Nanobody design against a Niabella excisionase

The target is an excisionase from Niabella, possibly a single domain of it: MNPAKPYTLVMIPAEEWQALKDQLQQIREELRHQREQYKEPGITADYILASVFMKAVDIKKSKLYELIAENKIKTVKKSRHLYVLATEVKRYFTDPDIR

The starting binder is a nanobody, numbered sequentially along its chain: QVQLQESGGGLVQAGGSLRLSCAASGNIFSLKKMGWYRQAPGKERELVASILLETGTRYADSVKGRFTISRDNAKNTVYLQMNSLKPEDTAVYYCAALRLVPSPRNPSLLSASEYWGQGTQVTVSS

Co-folded model of the target and the binder:
């Protein structure tokens, strides 16, 4: 039943062990960097196009303009485009007064 | 690439219940929203219920109080519990997922990718 399993000792030259550790650290840094690029810009992005907002909350243009006219969502117009503050998606789902 | 697989549809009598399941697989990192949509013959596809990965649910007015959307993050699966079914609920029910990612040309903007399942038939008889 509970045999003591012998441990296998592996002997690696110090320089090869250090090279392996360096390679693992490089991989870890690359994964961290990719995660920050992928996640941080998406999480911290301030605005989405109004068309993206409509898809995210499942509304059409008439409802969008109703929300704007009633000052229920935060928008910015730049150049020829209408933008909605990205946090408004979550608020649309969680705040019944916005609808 | 995200794959969505619906299950749980079928034939049920009015007043009955069904539970739909939608399992997401593939590159599911950063999905933002999942939801159920339905399309009856001759009608446009409409929202039934949706759920944000963070928190928050929405329901169509016609299903409030009867349907409940929920999720199991460990299984990457979203459920739609449908109670007190009516003949008017007869439709093909589609699972959909939305991803929001930074736009390549302007990282301060999010762009959208939508993924859709093949649909499952729900038929409610009188």
């Amino acid at each position: 039943m509970n045999p003591a399993k012998p441990y296998t000792l592996v002997m690696i030259p110090a320089e090869e062990w250090q090279a392996l550790k360096d390679q693992l650290q490089q991989i870890r840094e690359e994964l961290r960097h990719q995660r920050e690029q992928y996640k941080e810009p998406g999480i911290t992005a301030d605005y989405i196009l109004a068309s993206v907002f409509m898809k995210a909350v499942d509304i059409k243009k008439s409802k969008l303009y109703e929300l704007i006219a009633e000052n229920k969502i935060k928008t910015v117009k730049k150049s020829r485009h209408l933008y909605v503050l990205a946090t408004e998606v979550k608020r649309y789902f969680t705040d019944p007064d916005i609808r | 690439q995200v794959q969505l697989q619906e299950s749980g549809g079928g034939l049920v009598q009015a007043g009955g219940s069904l539970r739909l399941s939608c399992a997401a697989s593939g590159n599911i990192f950063s999905l933002k929203k999942m939801g159920w949509y339905r399309q009856a013959p001759g009608k446009e596809r409409e929202l039934v219920a949706s759920i944000l990965l963070e928190t928050g649910t929405r329901y169509a007015d016609s299903v409030k109080g009867r349907f409940t959307i929920s999720r199991d993050n460990a299984k990457n699966t979203v459920y739609l519990q449908m109670n007190s079914l009516k003949p008017e609920d007869t439709a093909v029910y589609y699972c959909a997922a939305l991803r929001l990612v930074p736009s390549p040309r302007n990282p301060s903007l999010l762009s959208a990718s939508e993924y859709w399942g093949q649909g499952t038939q729900v038929t409610v008889s009188s």

All structures and changes in binding described here are computed predictions, and none has been measured.

The first variant makes Ser30Val, Gly56Val, Thr57Phe and Leu109Trp in the starting binder, our initial template. Ser30 has no lasting contact, Gly56 and Thr57 graze the target near Phe93, and Leu109 rests on target Tyr83. Predicted affinity is much lower, with no reliable placement of the binder. Every new side chain is larger, so crowding is a possible cause.

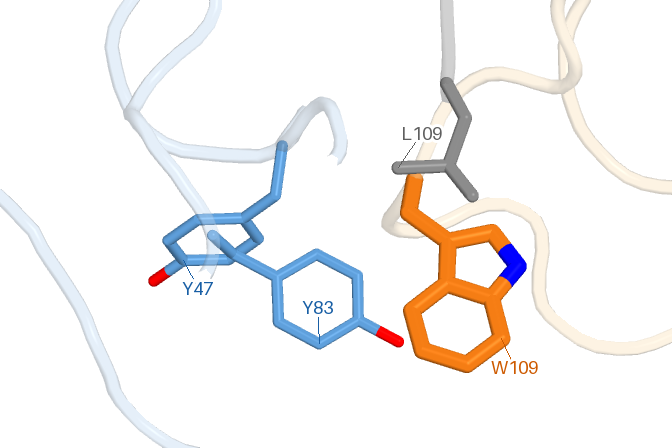
Leu109Trp with target Tyr47 and Tyr83, showing the old side chain in gray, the new in orange and target residues in blue. Throughout, dashed lines are the polar contacts of just the one model drawn; the text counts only contacts that most of the models share.

Next come Ser50Gln, Leu52Asp, Leu98Glu and Leu110Ile. On the target, Ser50 meets Phe93; Leu52 covers Val89, Lys90 and Phe93; Leu98 touches Ala56; and Leu110 touches Ala45 and Ile48. The variant is expected to be a weaker binder, and its position is uncertain. Placing carboxylates against nonpolar surface probably costs hydration without compensation.

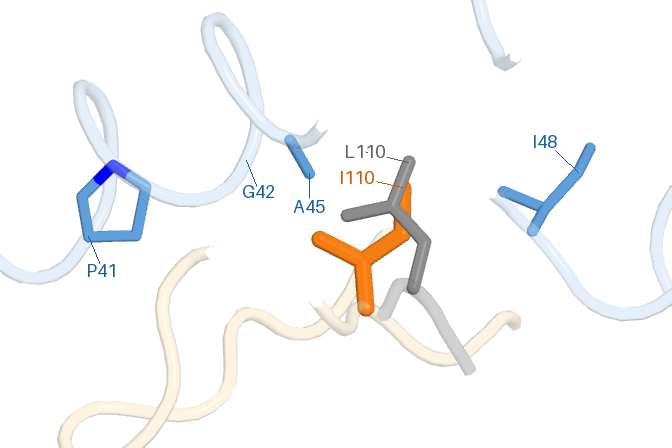
Leu110Ile with target Ala45 and Ile48.

Ser30Asn alone changes a CDR1 residue that has no steady partner. The modelled interaction is essentially unchanged. Asparagine finds no partner either, as suits a position outside the interface, and the template stays.

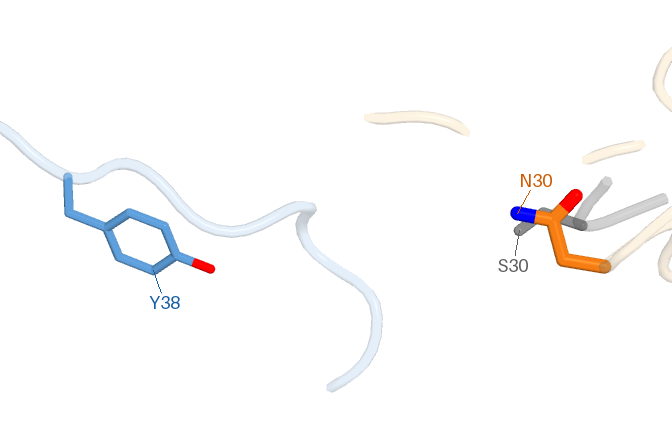
Ser30Asn with target Tyr38.

Arg58Asn changes a CDR2 residue that hydrogen-bonds to the backbone of target Val57, lies against Tyr92 and Phe93, and sits near the target's Arg99. This variant is predicted to bind more tightly and becomes the template. Asn58 keeps the Phe93 contact and hydrogen-bonds to Arg99. The likely gain is relief of repulsion, since a neutral amide can sit comfortably beside a positive charge.

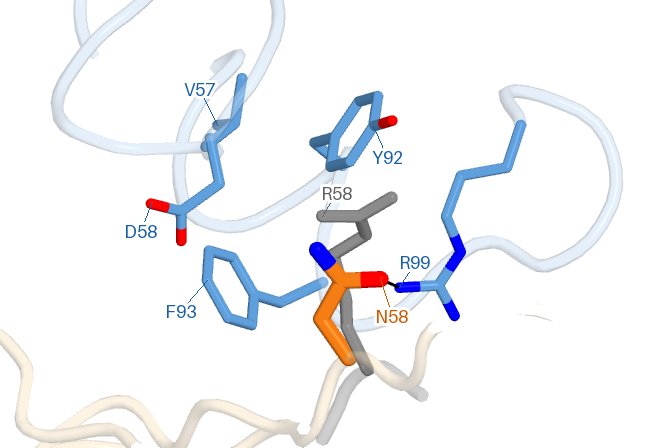
Arg58Asn with target Val57, Tyr92, Phe93 and Arg99.

Ser108Arg and Ala112Gly both fall in CDR3, where Ser108 brushes target Asp46 and Ala112 brushes target Val52 and Lys55. The modelled interaction gets stronger, and both substitutions enter the template. Arg108 forms a salt bridge with Asp46, and its backbone pairs with that of target Asp46 and Tyr47. Binder Leu109 also gains target Tyr47 and Ile48. Charge pairing probably helps secure the loop along this strand, although the glycine may contribute too.

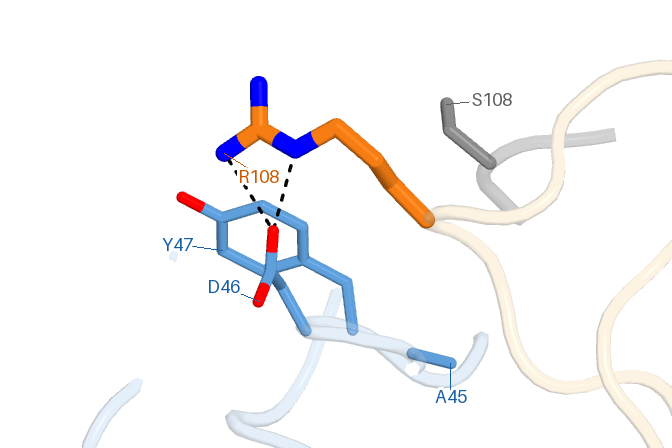
Ser108Arg with target Ala45, Asp46 and Tyr47.

Lys33His is paired with Arg108Lys. Lys33 hydrogen-bonds to the backbone of target Lys55, touches Ala56 and forms a salt bridge with Asp58, while Arg108 bridges to target Asp46. The result is expected to be a much weaker binder. His33 contacts target Ala56 and Phe93, and Lys108 keeps the backbone pairing, but neither retains its salt bridge. Histidine is short and mostly neutral, and lysine lacks arginine's broad guanidinium group, which may explain the losses.

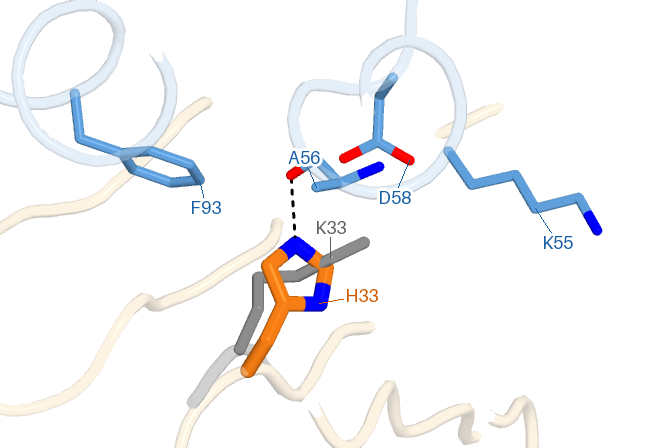
Lys33His with target Lys55, Ala56, Asp58 and Phe93.

Another variant combines Lys32Arg, Thr57Met, Asn58Trp and Pro107Leu. In the template's model, Lys32 pairs with target Glu40, the Thr57 backbone bonds to target Arg99, Asn58 meets target Val57 and Phe93, and Pro107 skims target Ala45. Predicted affinity is far lower, and no dependable complex emerges. Tryptophan may be too bulky at 58, or removing proline may loosen CDR3.

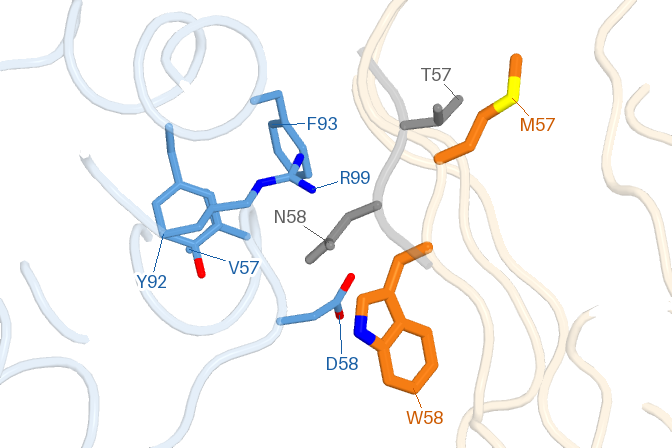
Asn58Trp and Thr57Met with target Val57, Tyr92, Phe93 and Arg99.

Now consider Lys33Trp, Thr57Val, Pro102Ile and Leu109Thr. Lys33 pairs with target Asp58, Thr57 bonds to target Arg99, Pro102 grazes target Thr44, and Leu109 lies against target Tyr47, Ile48 and Tyr83. The modelled interaction gets much weaker, with the binding geometry unresolved. Tryptophan cannot supply the lysine's charge and threonine offers less nonpolar surface than leucine; either could matter.

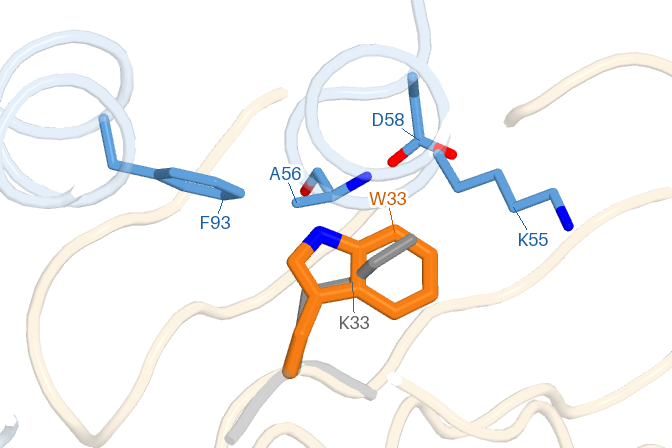
Lys33Trp with target Lys55, Ala56, Asp58 and Phe93.

Ser30Val and Leu98Tyr change one residue without a partner and one that touches target Ala56. This variant is predicted to bind far more weakly. Val30 touches nothing, while Tyr98 spreads over target Val52, Lys55 and Ala56. The binder shifts, and its Arg108 loses the backbone bond to target Asp46. The larger ring probably gains local contact at the expense of the overall fit.

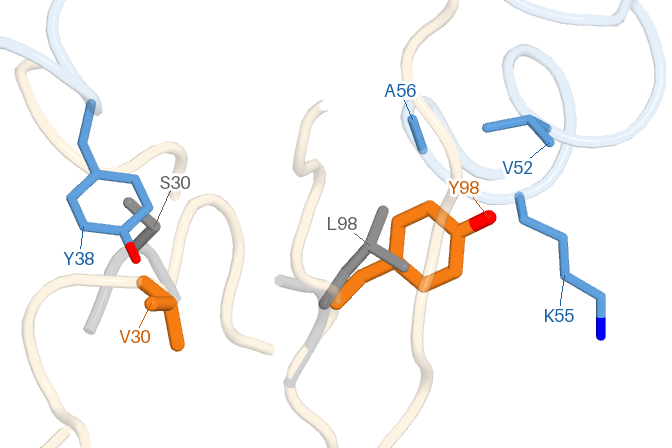
Leu98Tyr and Ser30Val with target Tyr38, Val52, Lys55 and Ala56.

Ser50Gly, Leu110Ile, Gly112Ala and Glu114Met are made together. Ser50 hydrogen-bonds to target Asp58, Leu110 touches target Ala45 and Ile48 and pairs its backbone with Tyr47, Gly112 skims target Val52, and Glu114 rests on target Lys55. Predicted affinity is much lower, and the binder cannot be placed with confidence. The lost serine hydroxyl and the lost negative charge beside Lys55 are both plausible causes.

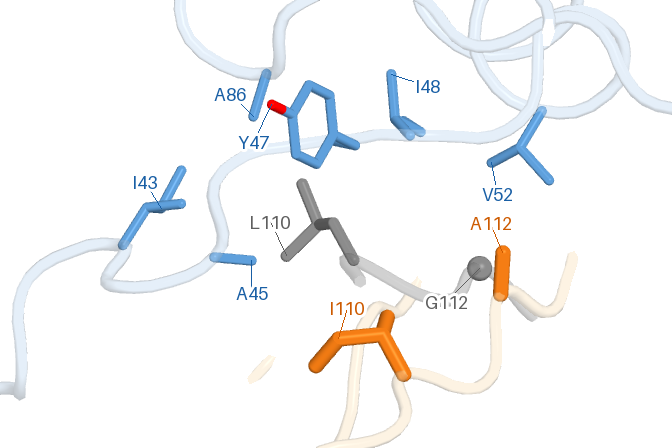
Leu110Ile and Gly112Ala with target Ala45, Tyr47, Ile48 and Val52.

The next variant carries Thr55Gly, Gly56Ala, Leu110Tyr and Ser113Lys. Thr55 grazes target Lys90 and Thr94, Gly56 grazes target Phe93, Leu110 lies along target Tyr47 and Ile48, and Ser113 has no partner. It is expected to be a stronger binder and becomes the template. The binder's new Ala56 rests on target Phe93, and Tyr110 lies against target Asp46 and Ile48, with backbone bonds to Tyr47 and now Leu49. Gly55 and Lys113 make no steady contact. The binder shifts and gives up some hydrogen bonds, but its Leu98 gains target Val52 and its Leu100 gains target Ile48. Longer strand pairing and added nonpolar contact probably outweigh the losses, though no substitution can be credited alone.

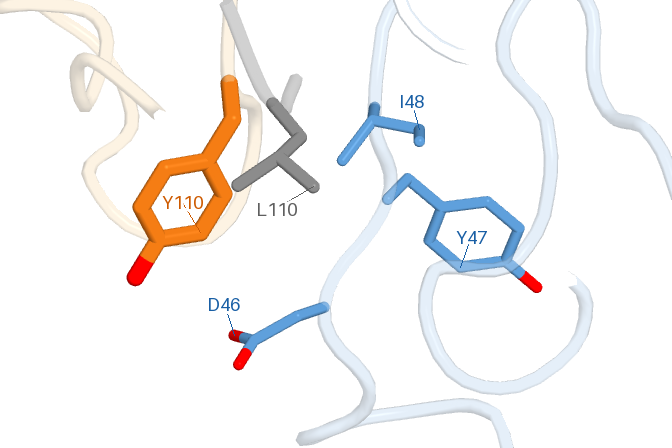
Leu110Tyr with target Asp46, Tyr47 and Ile48.

Leu52Ile and Glu54Tyr alter CDR2, where Leu52 covers target Val89, Lys90 and Phe93, and Glu54 lightly touches Lys90. The modelled interaction gets far weaker, with no trustworthy arrangement of the partners. Isoleucine branches closer to the backbone and may fit this helix surface poorly, while tyrosine removes a negative charge near the lysine.

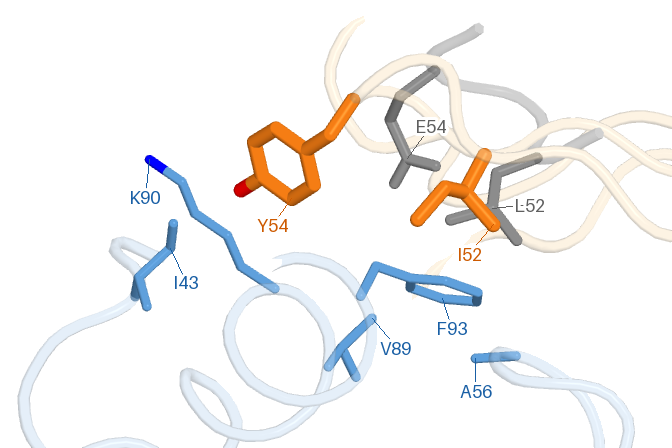
Leu52Ile and Glu54Tyr with target Val89, Lys90 and Phe93.

In the variant with Leu109Ile and Gly112Asp, the original leucine touches target Lys78 and Tyr83, and the glycine skims target Val52. Predicted affinity is lower. Ile109 keeps only Tyr83. Asp112 gains a salt bridge with target Lys55, but the binder moves and its Arg108 loses the bridge to target Asp46. The new ion pair apparently fails to repay the disturbance to the loop.

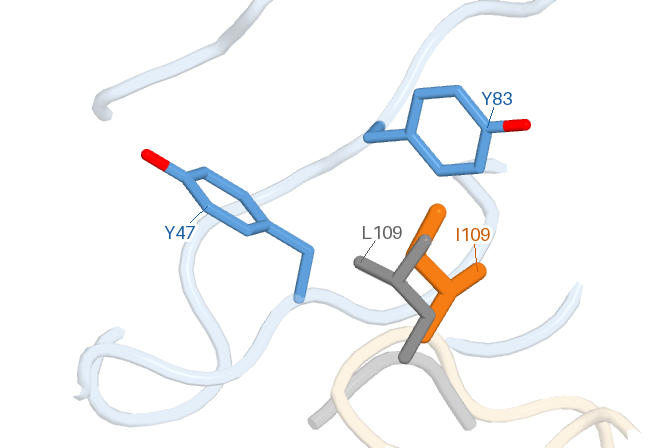
Leu109Ile with target Tyr47 and Tyr83.

Leu98Asp alone replaces a side chain lying against target Val52, Lys55 and Ala56. The variant is predicted to bind much more weakly, and its placement is unreliable. Despite the nearby lysine, this patch seems to need a hydrocarbon partner, and a short carboxylate would be costly to bury there.

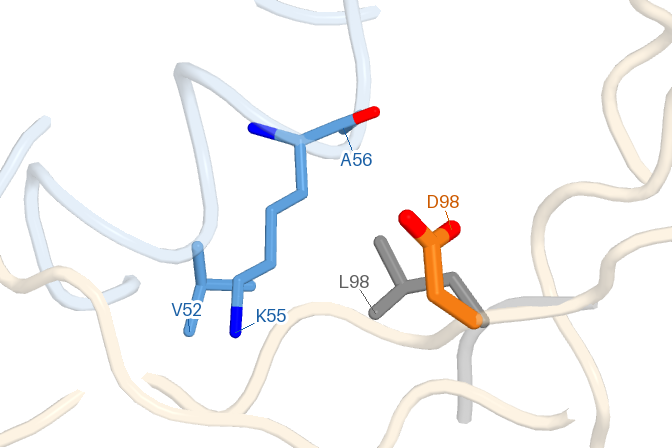
Leu98Asp with target Val52, Lys55 and Ala56.

Lys33Thr and Ala56Tyr change the binder's partners for target Asp58 and Phe93, respectively. The outcome is expected to be a far weaker binder. Neither new residue holds a steady contact, and in the shifted complex binder Glu114 loses its salt bridge with target Lys55. Threonine lacks the lysine's reach and charge, and tyrosine may not fit where alanine did.

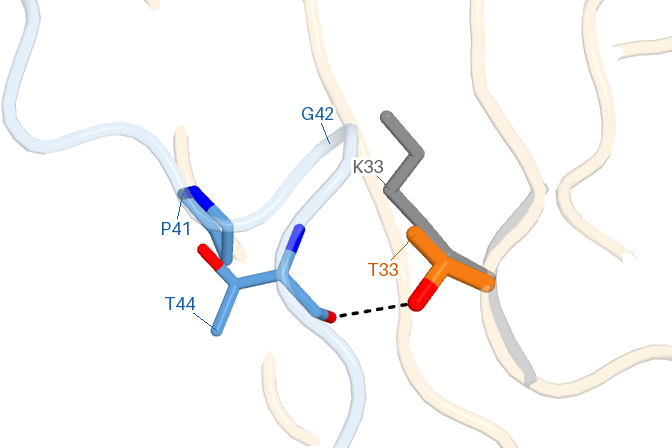
Lys33Thr with target Pro41, Gly42 and Thr44.

Leu109Ser and Tyr110Phe affect neighbors that touch target Lys78 and Tyr83, and target Asp46 and Ile48, respectively. The modelled interaction gets much weaker. Ser109 meets target Tyr47 and Tyr83, while Phe110 keeps the backbone pairing but loses target Ile48. The binder shifts, and its Tyr37, Leu52 and Leu98 also lose contacts, suggesting that this loop helps position the whole interface.

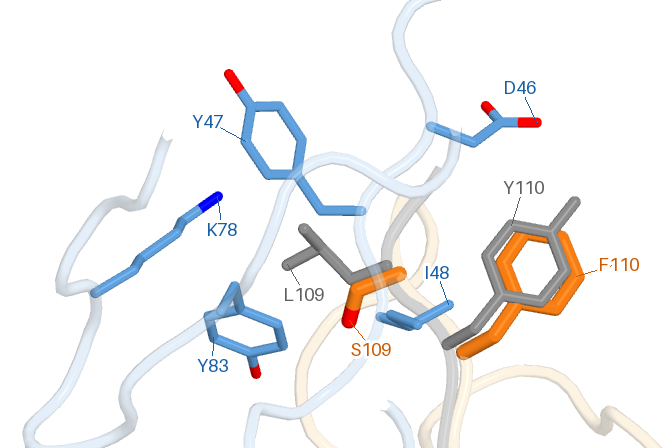
Tyr110Phe and Leu109Ser with target Asp46, Ile48, Lys78 and Tyr83.

Ser50Thr comes with Leu98Pro. Ser50 now only brushes target Asp58 and Phe93, whereas Leu98 covers target Val52, Lys55 and Ala56. Predicted affinity is far lower, with no credible bound structure. Proline has less reach than leucine and constrains the backbone, so it may distort the base of CDR3, though the threonine could share responsibility.

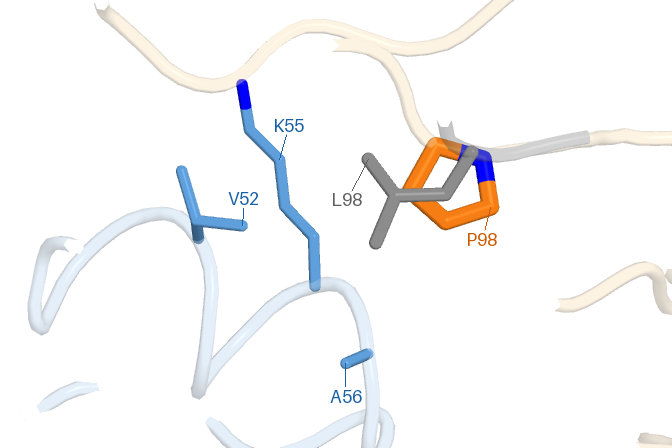
Leu98Pro with target Val52, Lys55 and Ala56.

Tyr110Phe by itself removes just the hydroxyl from the residue lying against target Asp46 and Ile48. This variant is predicted to bind much more weakly, and its orientation is uncertain. The hydroxyl therefore seems important in this template. The contacts do not explain why, since the tyrosine's identified hydrogen bonds use its backbone, and leucine served here earlier.

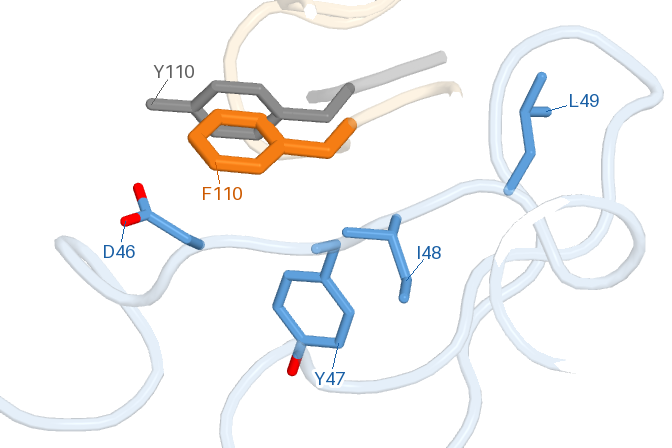
Tyr110Phe with target Asp46, Tyr47, Ile48 and Leu49.

Leu98Val is combined with Arg108Asp. Leu98 covers target Val52, Lys55 and Ala56, while Arg108 touches target Tyr38, Thr44 and Ala45 and forms a salt bridge with Asp46. The modelled interaction gets weaker. Val98 reaches only Lys55, and Asp108 keeps a backbone bond to target Tyr47 but puts a negative charge beside Asp46. The binder shifts, bringing CDR1 against target Gln26 and Glu30. Repulsion and reduced nonpolar contact probably both contribute.

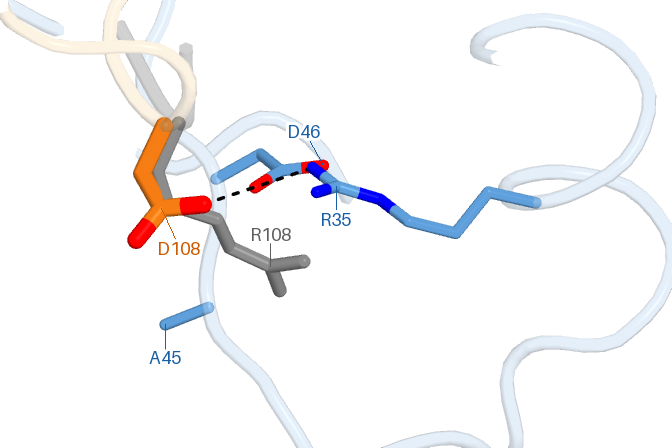
Arg108Asp with target Arg35, Ala45 and Asp46.

The best design overall is the standing template, carrying Thr55Gly, Gly56Ala, Arg58Asn, Ser108Arg, Leu110Tyr, Ala112Gly and Ser113Lys. Its interface is modelled with confidence, and it is expected to be a much stronger binder than the starting nanobody: QVQLQESGGGLVQAGGSLRLSCAASGNIFSLKKMGWYRQAPGKERELVASILLEGATNYADSVKGRFTISRDNAKNTVYLQMNSLKPEDTAVYYCAALRLVPSPRNPRLYSGKEYWGQGTQVTVSS

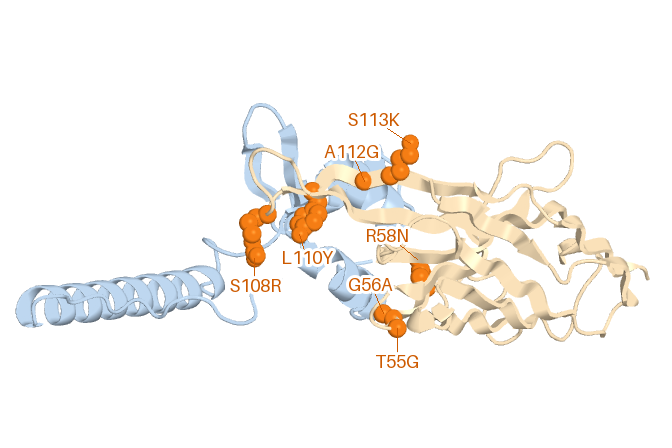
The whole final complex, with the target pale blue, the binder pale orange and side chains that differ from the start as orange spheres.

For this target, the predictions favor a CDR3 whose backbone pairs with the strand at target Tyr47 and Leu49. Along that loop they favor arginine at binder position 108 for target Asp46, leucine at 109 for target Lys78 and Tyr83, and tyrosine at 110 for target Ile48. Binder Leu98 suits the helix face at target Val52, Lys55 and Ala56, and binder Leu52 and Ala56 provide modest nonpolar side chains for the patch around target Phe93. Complementary charges complete the interface, with binder Lys33, Glu44 and Glu114 facing target Asp58, Lys60 and Lys55, respectively, and binder Tyr37 adding a hydrogen bond to Asp58.

The predictions disfavor arginine at binder position 58 near target Arg99, aspartate at 98, and loss of the Tyr110 hydroxyl, each tested alone. Combined variants also argue against replacing binder Lys33 or Arg108, reshaping the leucines at 52, 98 and 109, or adding bulk that shifts the binder off its existing contacts.